# A nanobody against UPF0102 protein DBX44_08940

The nanobody covered a surface of UPF0102 protein DBX44_08940 made up of a leucine-rich helix face, a neighbouring strand and several loops, including the C-terminal tail. Hydrophobic side chains lay there among polar ones and exposed backbone.

Target sequence: MNERGRQGEDCAARFLERKGYRILARNYRTRFGEIDLIAQQGEFLAFVEVKTRTENGWGRPAEAVSAAKQRRILLAAQEYLQLVACEWQPRFDVVEIITARGVPFLPRQIHHLEDAFCLPQGW

Starting nanobody: EVQLVESGGGLVQPGRSLTLSCAASGFTLRSSVSGWYRQAPGKQRELVAAIFLRITKYADSVKGRFTISRDNAKNSIYLQMNSLRPEDTALYYCAADDLLEYEKYWGQGTQVTVSS

Backbone model:
Amino acid sequence: MNERGRQGEDCAARFLERKGYRILARNYRTRFGEIDLIAQQGEFLAFVEVKTRTENGWGRPAEAVSAAKQRRILLAAQEYLQLVACEWQPRFDVVEIITARGVPFLPRQIHHLEDAFCLPQGW
Amino acid sequence: EVQLVESGGGLVQPGRSLTLSCAASGFTLRSSVSGWYRQAPGKQRELVAAIFLRITKYADSVKGRFTISRDNAKNSIYLQMNSLRPEDTALYYCAADDLLEYEKYWGQGTQVTVSS
Repeated sequence: MNERGRQGEDCAARFLERKGYRILARNYRTRFGEIDLIAQQGEFLAFVEVKTRTENGWGRPAEAVSAAKQRRILLAAQEYLQLVACEWQPRFDVVEIITARGVPFLPRQIHHLEDAFCLPQGW
Repeated sequence: EVQLVESGGGLVQPGRSLTLSCAASGFTLRSSVSGWYRQAPGKQRELVAAIFLRITKYADSVKGRFTISRDNAKNSIYLQMNSLRPEDTALYYCAADDLLEYEKYWGQGTQVTVSS
């Protein structure tokens, strides 16, 4: 993960903590996939994909997580839940960070998309 | 060999209940996306309910009446169908998706007929 990716993840983690989430893991890696952040609040266990883009990105809406990436996230979450006994309800979120151009890293907007996906394509 | 075997279909009167069962062998449902589809005569197959981990999804037409559940010890899923209507008449298929193999498996189907 490059420096900008680390800054985005740190930004997302602090943002989630301010919303009352507890960060349980960062960069959780398995053979089949990885999860940027695993965070818990109330009854939910959120598996979070962090996306960072610059504000000068043609005004496009936030890009969806690809079907292939969704499968990898689902596989990694499954492994986590086999290892960590909990009763929390799994949820798959996206945190999008929109930054100013250039250096230093300056977040302008943070969008938290709760329940951004739940089942692979075709279900 | 992967096998999904449905049971519990039958003829019932409107307003009654049925429970469908699907037992899997050669494949672990705990680690898969699994669920129920149905196909009525002259219509396309449609998703009825799905389960993955502790996440469930339902077709709008069955929300509040149908409940999907999974028993990991029996490697089985169930569909509890309450307040059945004639339009629920269909061949119900169990399906499961192996996320690693990108393979979707299907049962042979069990008939549910709701009629006076």

The structures and binding outcomes described here all came from computation, and none was measured. Numbering runs sequentially along each chain, without an antibody scheme. Each mutant was made from the best design so far, and its mutations, always in the nanobody, were kept only if it came out ahead.

## CDR3 at the helix, CDR2 at the strand

The first mutation, Y102D, replaced a CDR3 tyrosine that lay against target R71. Predicted binding was essentially unchanged. The aspartate kept that contact and added a salt bridge, perhaps only enough to make up for the lost ring.

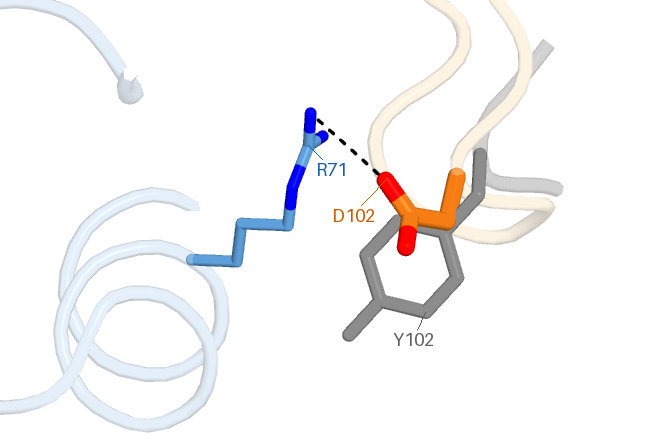
Y102D beside target R71, with the old side chain in gray, the new one in orange and target residues in blue. Each close-up shows one of several predicted models, with close polar atoms joined by dashes; the text follows the consensus of the predictions, so the two can differ.

R54V removed a CDR2 arginine that hydrogen-bonded to the backbone of target W88, bonded through its own backbone to Q89, and rested on P90. The predicted effect was negative. Valine kept only the P90 contact, suggesting that the hydrogen bonds helped anchor CDR2.

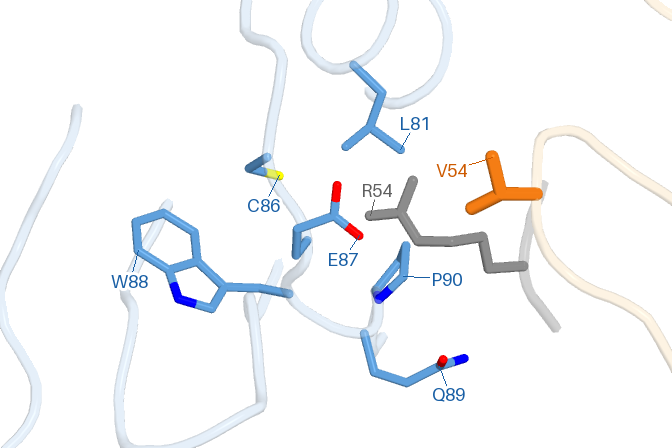
R54V near target W88, Q89 and P90.

## The CDR loops across the helix, strand and tail

S31L and G35Y in CDR1 came with K57R in CDR2. The serine's backbone had bonded to target Q78, the glycine had grazed W123, and the lysine had touched L119 and bonded to the W123 backbone. This mutant came out ahead in the prediction and became the best design so far. L31 covered target L75 and Q78, while Y35 met target P120. R57 formed a salt bridge with target D115, bonded to the P120 backbone and lay against L119 and W123. Fuller packing and arginine's wider hydrogen-bonding reach may both have helped.

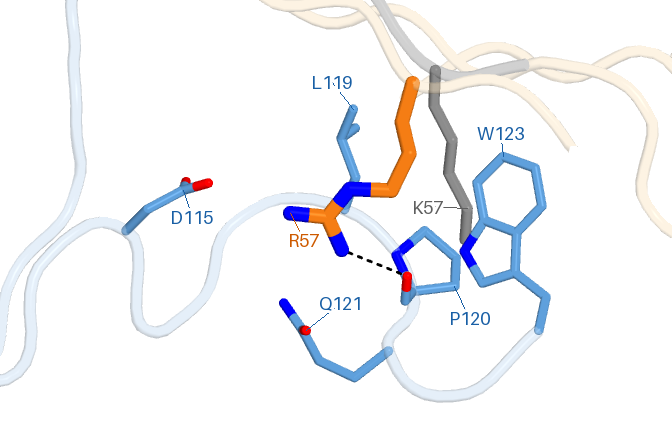
K57R among target D115, L119, P120 and W123.

R54S and L100D replaced the arginine at target W88, Q89 and P90 and a CDR3 leucine on target F32. Together they were predicted to weaken binding greatly, and no reliable bound arrangement emerged. Losing the arginine's reach, placing a charge beside phenylalanine, or both could have been responsible.

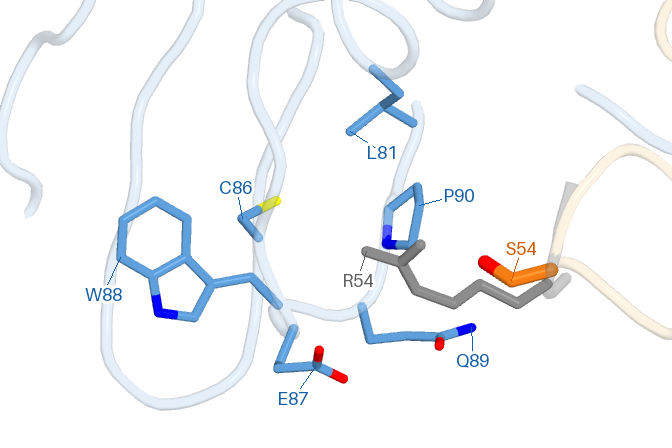
R54S laid onto the earlier design's pose, near target W88, Q89 and P90.

R30Y, Y35L and R54N changed residues that had, respectively, bonded to target Q82, rested on P120, and bonded to W88 and Q89. The mutant came out far behind in the prediction. Y30 touched target Q78, L35 had no lasting partner, and N54 only brushed the strand. Shorter side chains at 35 and 54 probably failed to reach, though their separate costs were unknown.

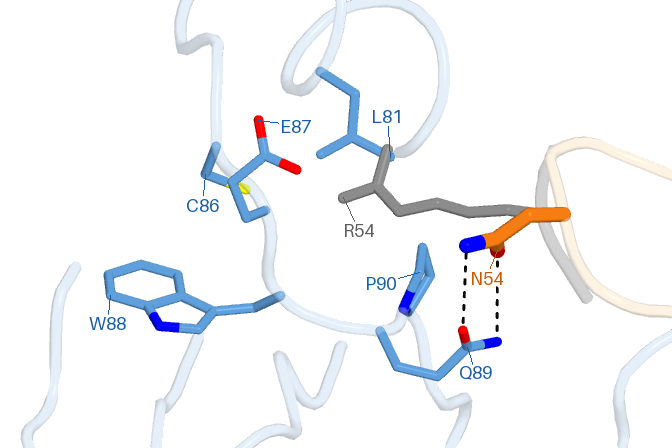
R54N near target W88, Q89 and P90.

L99M altered a CDR3 leucine seated among target R71, L74 and L75. The predicted effect was strongly negative. Methionine touched the same residues, but CDR2 lost contacts with target C118 and L119. The local contacts did not explain so large a cost; leucine's branched shape may have helped seat the whole nanobody.

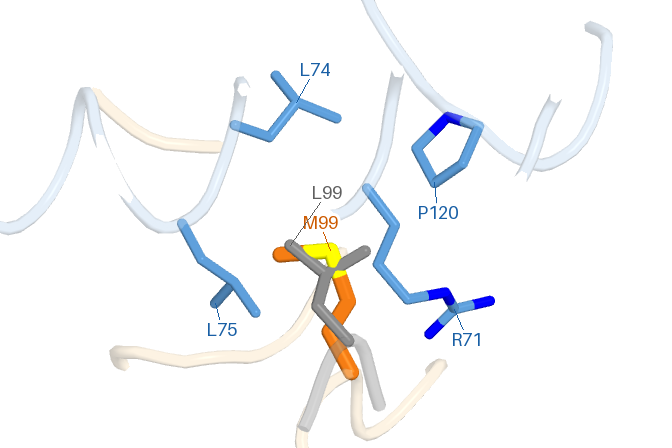
L99M against target R71, L74 and L75.

Y58W enlarged a CDR2 residue that scarcely reached target W123. The prediction stayed about level. Tryptophan found no steady partner, so its larger ring presumably had nothing to cover.

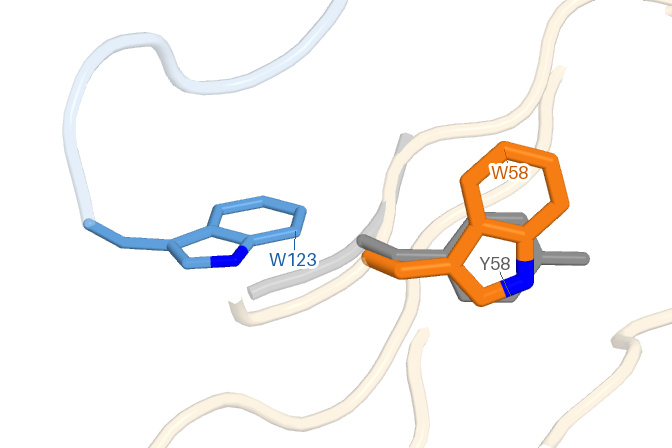
Y58W near target W123.

Y35G took the tyrosine off target P120 and restored the starting glycine. This mutant was predicted to bind more weakly. Glycine only grazed target W123, and although nanobody V33 regained contact with the tail, L31 lost target L75. The reversal suggested that the ring itself contributed by filling space over the proline.

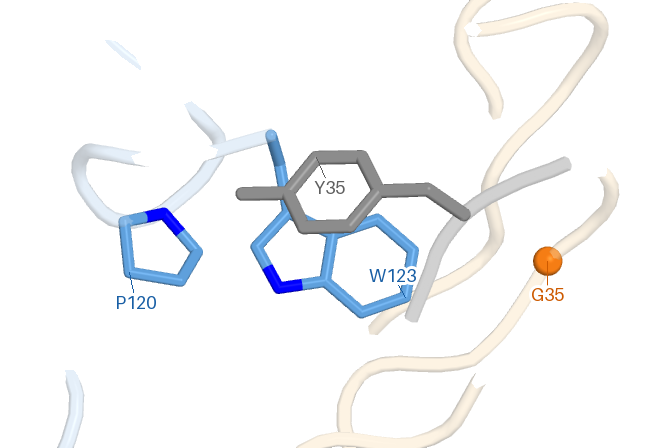
Y35G beside target P120 and W123.

R30S, Y35F and Y58S changed the arginine bonded to target Q82, the ring on P120 and the tyrosine skimming W123. The predicted effect was roughly neutral. Both serines made only glancing contact, while F35 still covered target P120. The ring at 35 therefore seemed to matter more than its hydroxyl, and the bond to target Q82 looked dispensable.

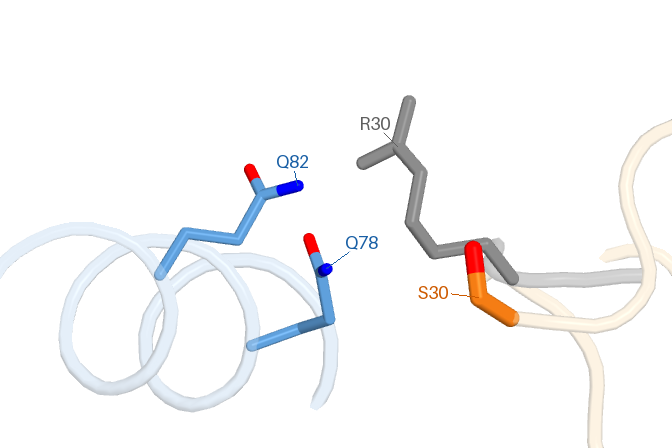
R30S near target Q78 and Q82.

I51M, L99W and Y102A replaced a CDR2 residue at the edge of target L119, the leucine on R71, L74 and L75, and the tyrosine on R71. The mutant fell far behind in the prediction and could not be placed confidently on the target. Given the result with methionine, crowding by tryptophan at 99 was a plausible cause, but it was not isolated.

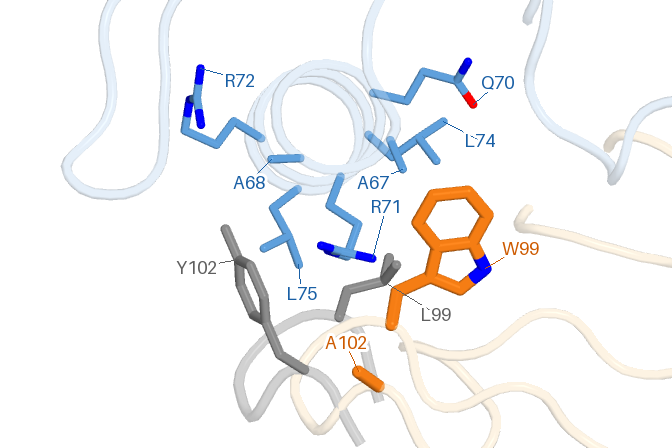
L99W and Y102A near target R71, L74 and L75.

Y35R put arginine in place of the ring on target P120. It was predicted to weaken binding. The arginine bonded to the backbone of target L119 and touched W123, while CDR2 lost packing on C118 and L119. A new hydrogen bond apparently could not replace a flat ring against proline.

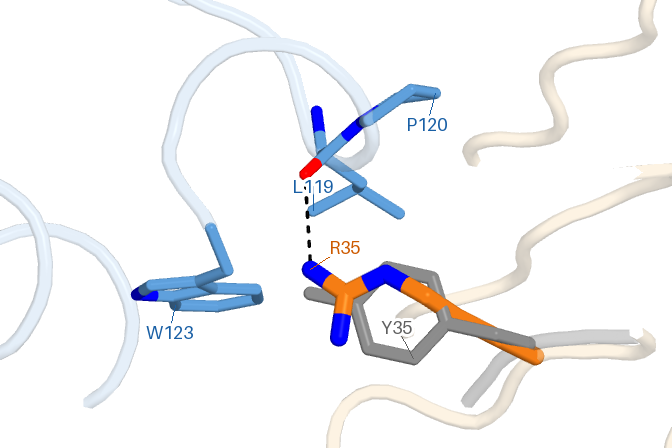
Y35R beside target L119, P120 and W123.

## The helix face and its neighbours

R30L and Y102D replaced the arginine bonded to target Q82 and the tyrosine against R71. The mutant was predicted to bind more tightly, and both mutations were carried forward. L30 lay against target Q78, and D102 again formed a salt bridge with target R71. Y102D alone had been neutral, but in a different background, so the gain could have come from the leucine's packing, the charge pair or both.

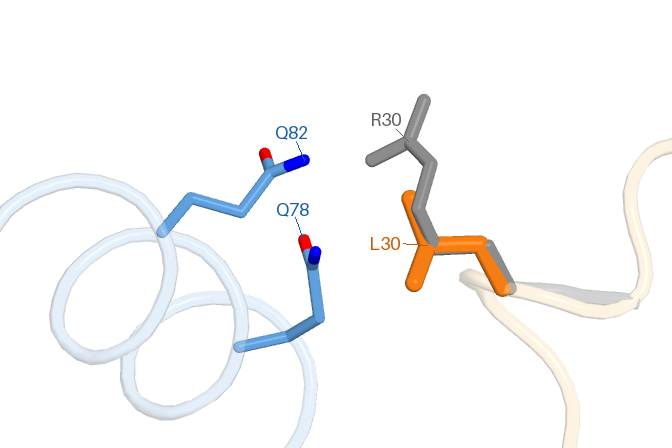
R30L near target Q78 and Q82.

I55R changed a CDR2 isoleucine nestled among target P90, F92 and L119. The predicted effect was negative. The nanobody shifted, and the arginine bonded to the backbone of target D115 and F117. Its charged end was probably ill suited to the hydrophobic patch that isoleucine had filled.

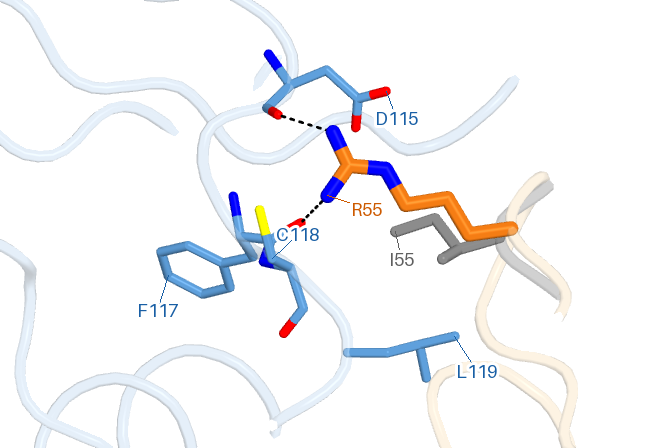
I55R near target D115, F117 and L119, with the old binder laid onto the new pose.

L31N, S34M and Y35G all fell in CDR1, where the leucine had covered target L75 and Q78, the serine had lacked a steady partner, and the tyrosine had covered P120. This mutant came out behind in the prediction. N31 kept only target L75, while M34 and G35 merely brushed the tail. Losing the ring, already unfavorable alone, may have been enough to explain it.

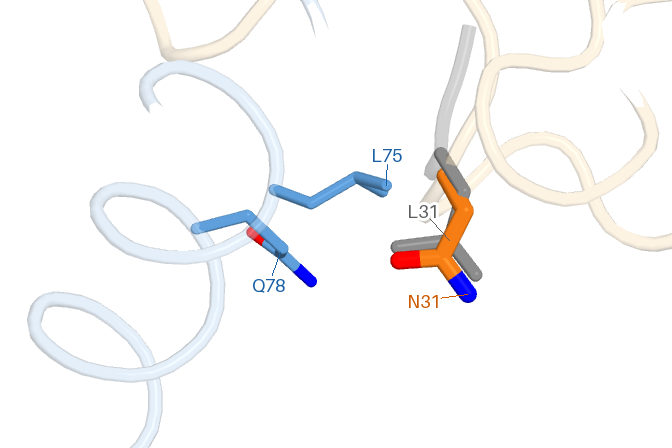
L31N beside target L75 and Q78.

## CDR2 and its surroundings

Y58M replaced the tyrosine at the fringe of target W123. The predicted effect was positive, and this became the best design so far. Methionine itself still hardly touched the target. However, R54 gained a hydrogen bond to the backbone of target C86, and R57 bonded to target Q121 and the P120 backbone. The benefit seemed indirect, and the contacts did not explain why methionine differed from tryptophan or serine.

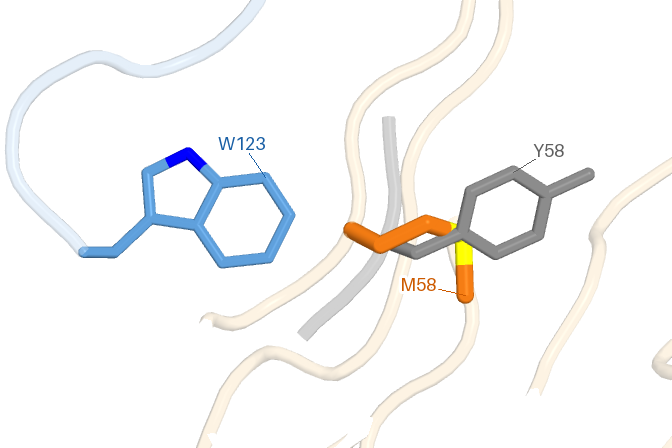
Y58M near target W123.

R57I and A59I removed the arginine spanning target L119, P120, Q121 and W123, along with an alanine against W123. They were predicted to weaken binding sharply. I57 retained only target L119, and I59 had no stable contact. Isoleucine's side chain cannot hydrogen-bond, and its bulk may also have fitted poorly where alanine had sat.

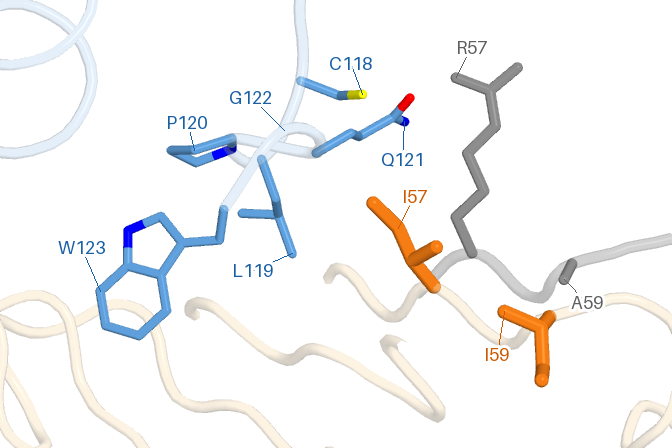
R57I and A59I along target L119, P120, Q121 and W123.

F52M, L53F and L99V exchanged hydrophobic residues for other hydrophobic ones. The phenylalanine had touched target L74, F92 and C118; L53 had touched target Q78, L81 and P90; and L99 had sat on target R71, L74 and L75. The predicted effect was strongly negative, with no dependable model of the complex. Shape probably mattered as well as hydrophobicity, though no single mutation could be blamed.

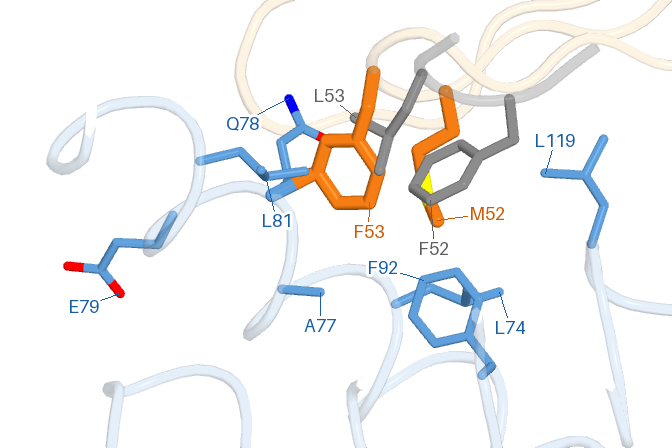
L53F and F52M near target L74, Q78, L81 and F92.

A50R, A59L and L100M replaced the alanines against target L119 and W123 and the leucine on F32 and L75. The mutant was predicted to bind much more weakly. R50 contacted target C118 and bonded to its backbone, L59 only skimmed target W123, and M100 kept the leucine's partners. Other CDR2 contacts disappeared, suggesting that larger residues at the alanine sites disturbed the fit.

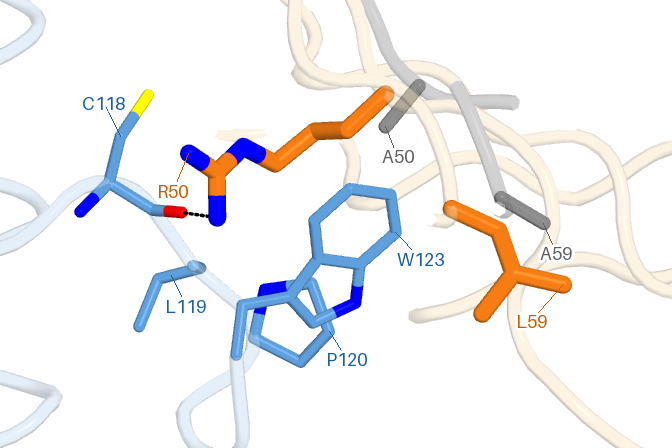
A50R and A59L near target C118, L119 and W123.

## The interface as a whole

The best design overall carried R30L, S31L, G35Y, K57R, Y58M and Y102D, and came out far ahead of the starting nanobody in the prediction.

Final nanobody: EVQLVESGGGLVQPGRSLTLSCAASGFTLLLSVSYWYRQAPGKQRELVAAIFLRITRMADSVKGRFTISRDNAKNSIYLQMNSLRPEDTALYYCAADDLLEDEKYWGQGTQVTVSS

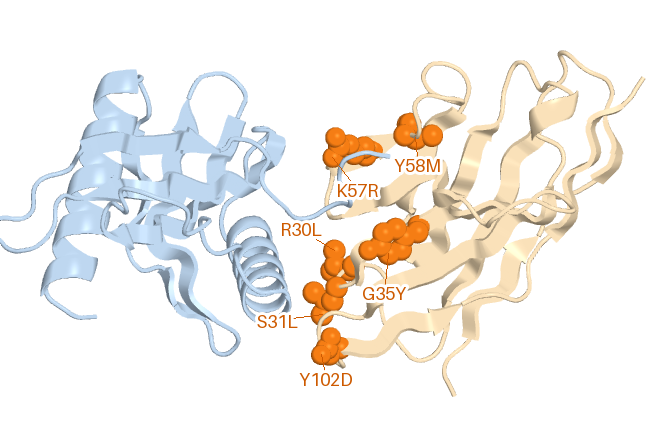
The final complex, with the target in pale blue, the nanobody in pale orange and side chains that differ from the start as orange spheres.

The predictions favored a closely fitted hydrophobic centre. Single mutations supported leucine at nanobody position 99 on the helix, isoleucine at 55 between strand and tail, and an aromatic ring at 35 over target P120. Evidence for L31, F52, L53 and L100, and for small residues at 50 and 59, came only from combined mutations.

Around that centre, they favored long hydrogen-bond donors reaching the target's backbone: arginine at 54 and, less directly shown, at 57. The rim was more tolerant, with predicted gains from L30 together with D102 and from M58. The changes to avoid, by these predictions, were shortening those arginines, putting a positive charge at 35 or 55, and reshaping L99, even with a residue as similar as methionine.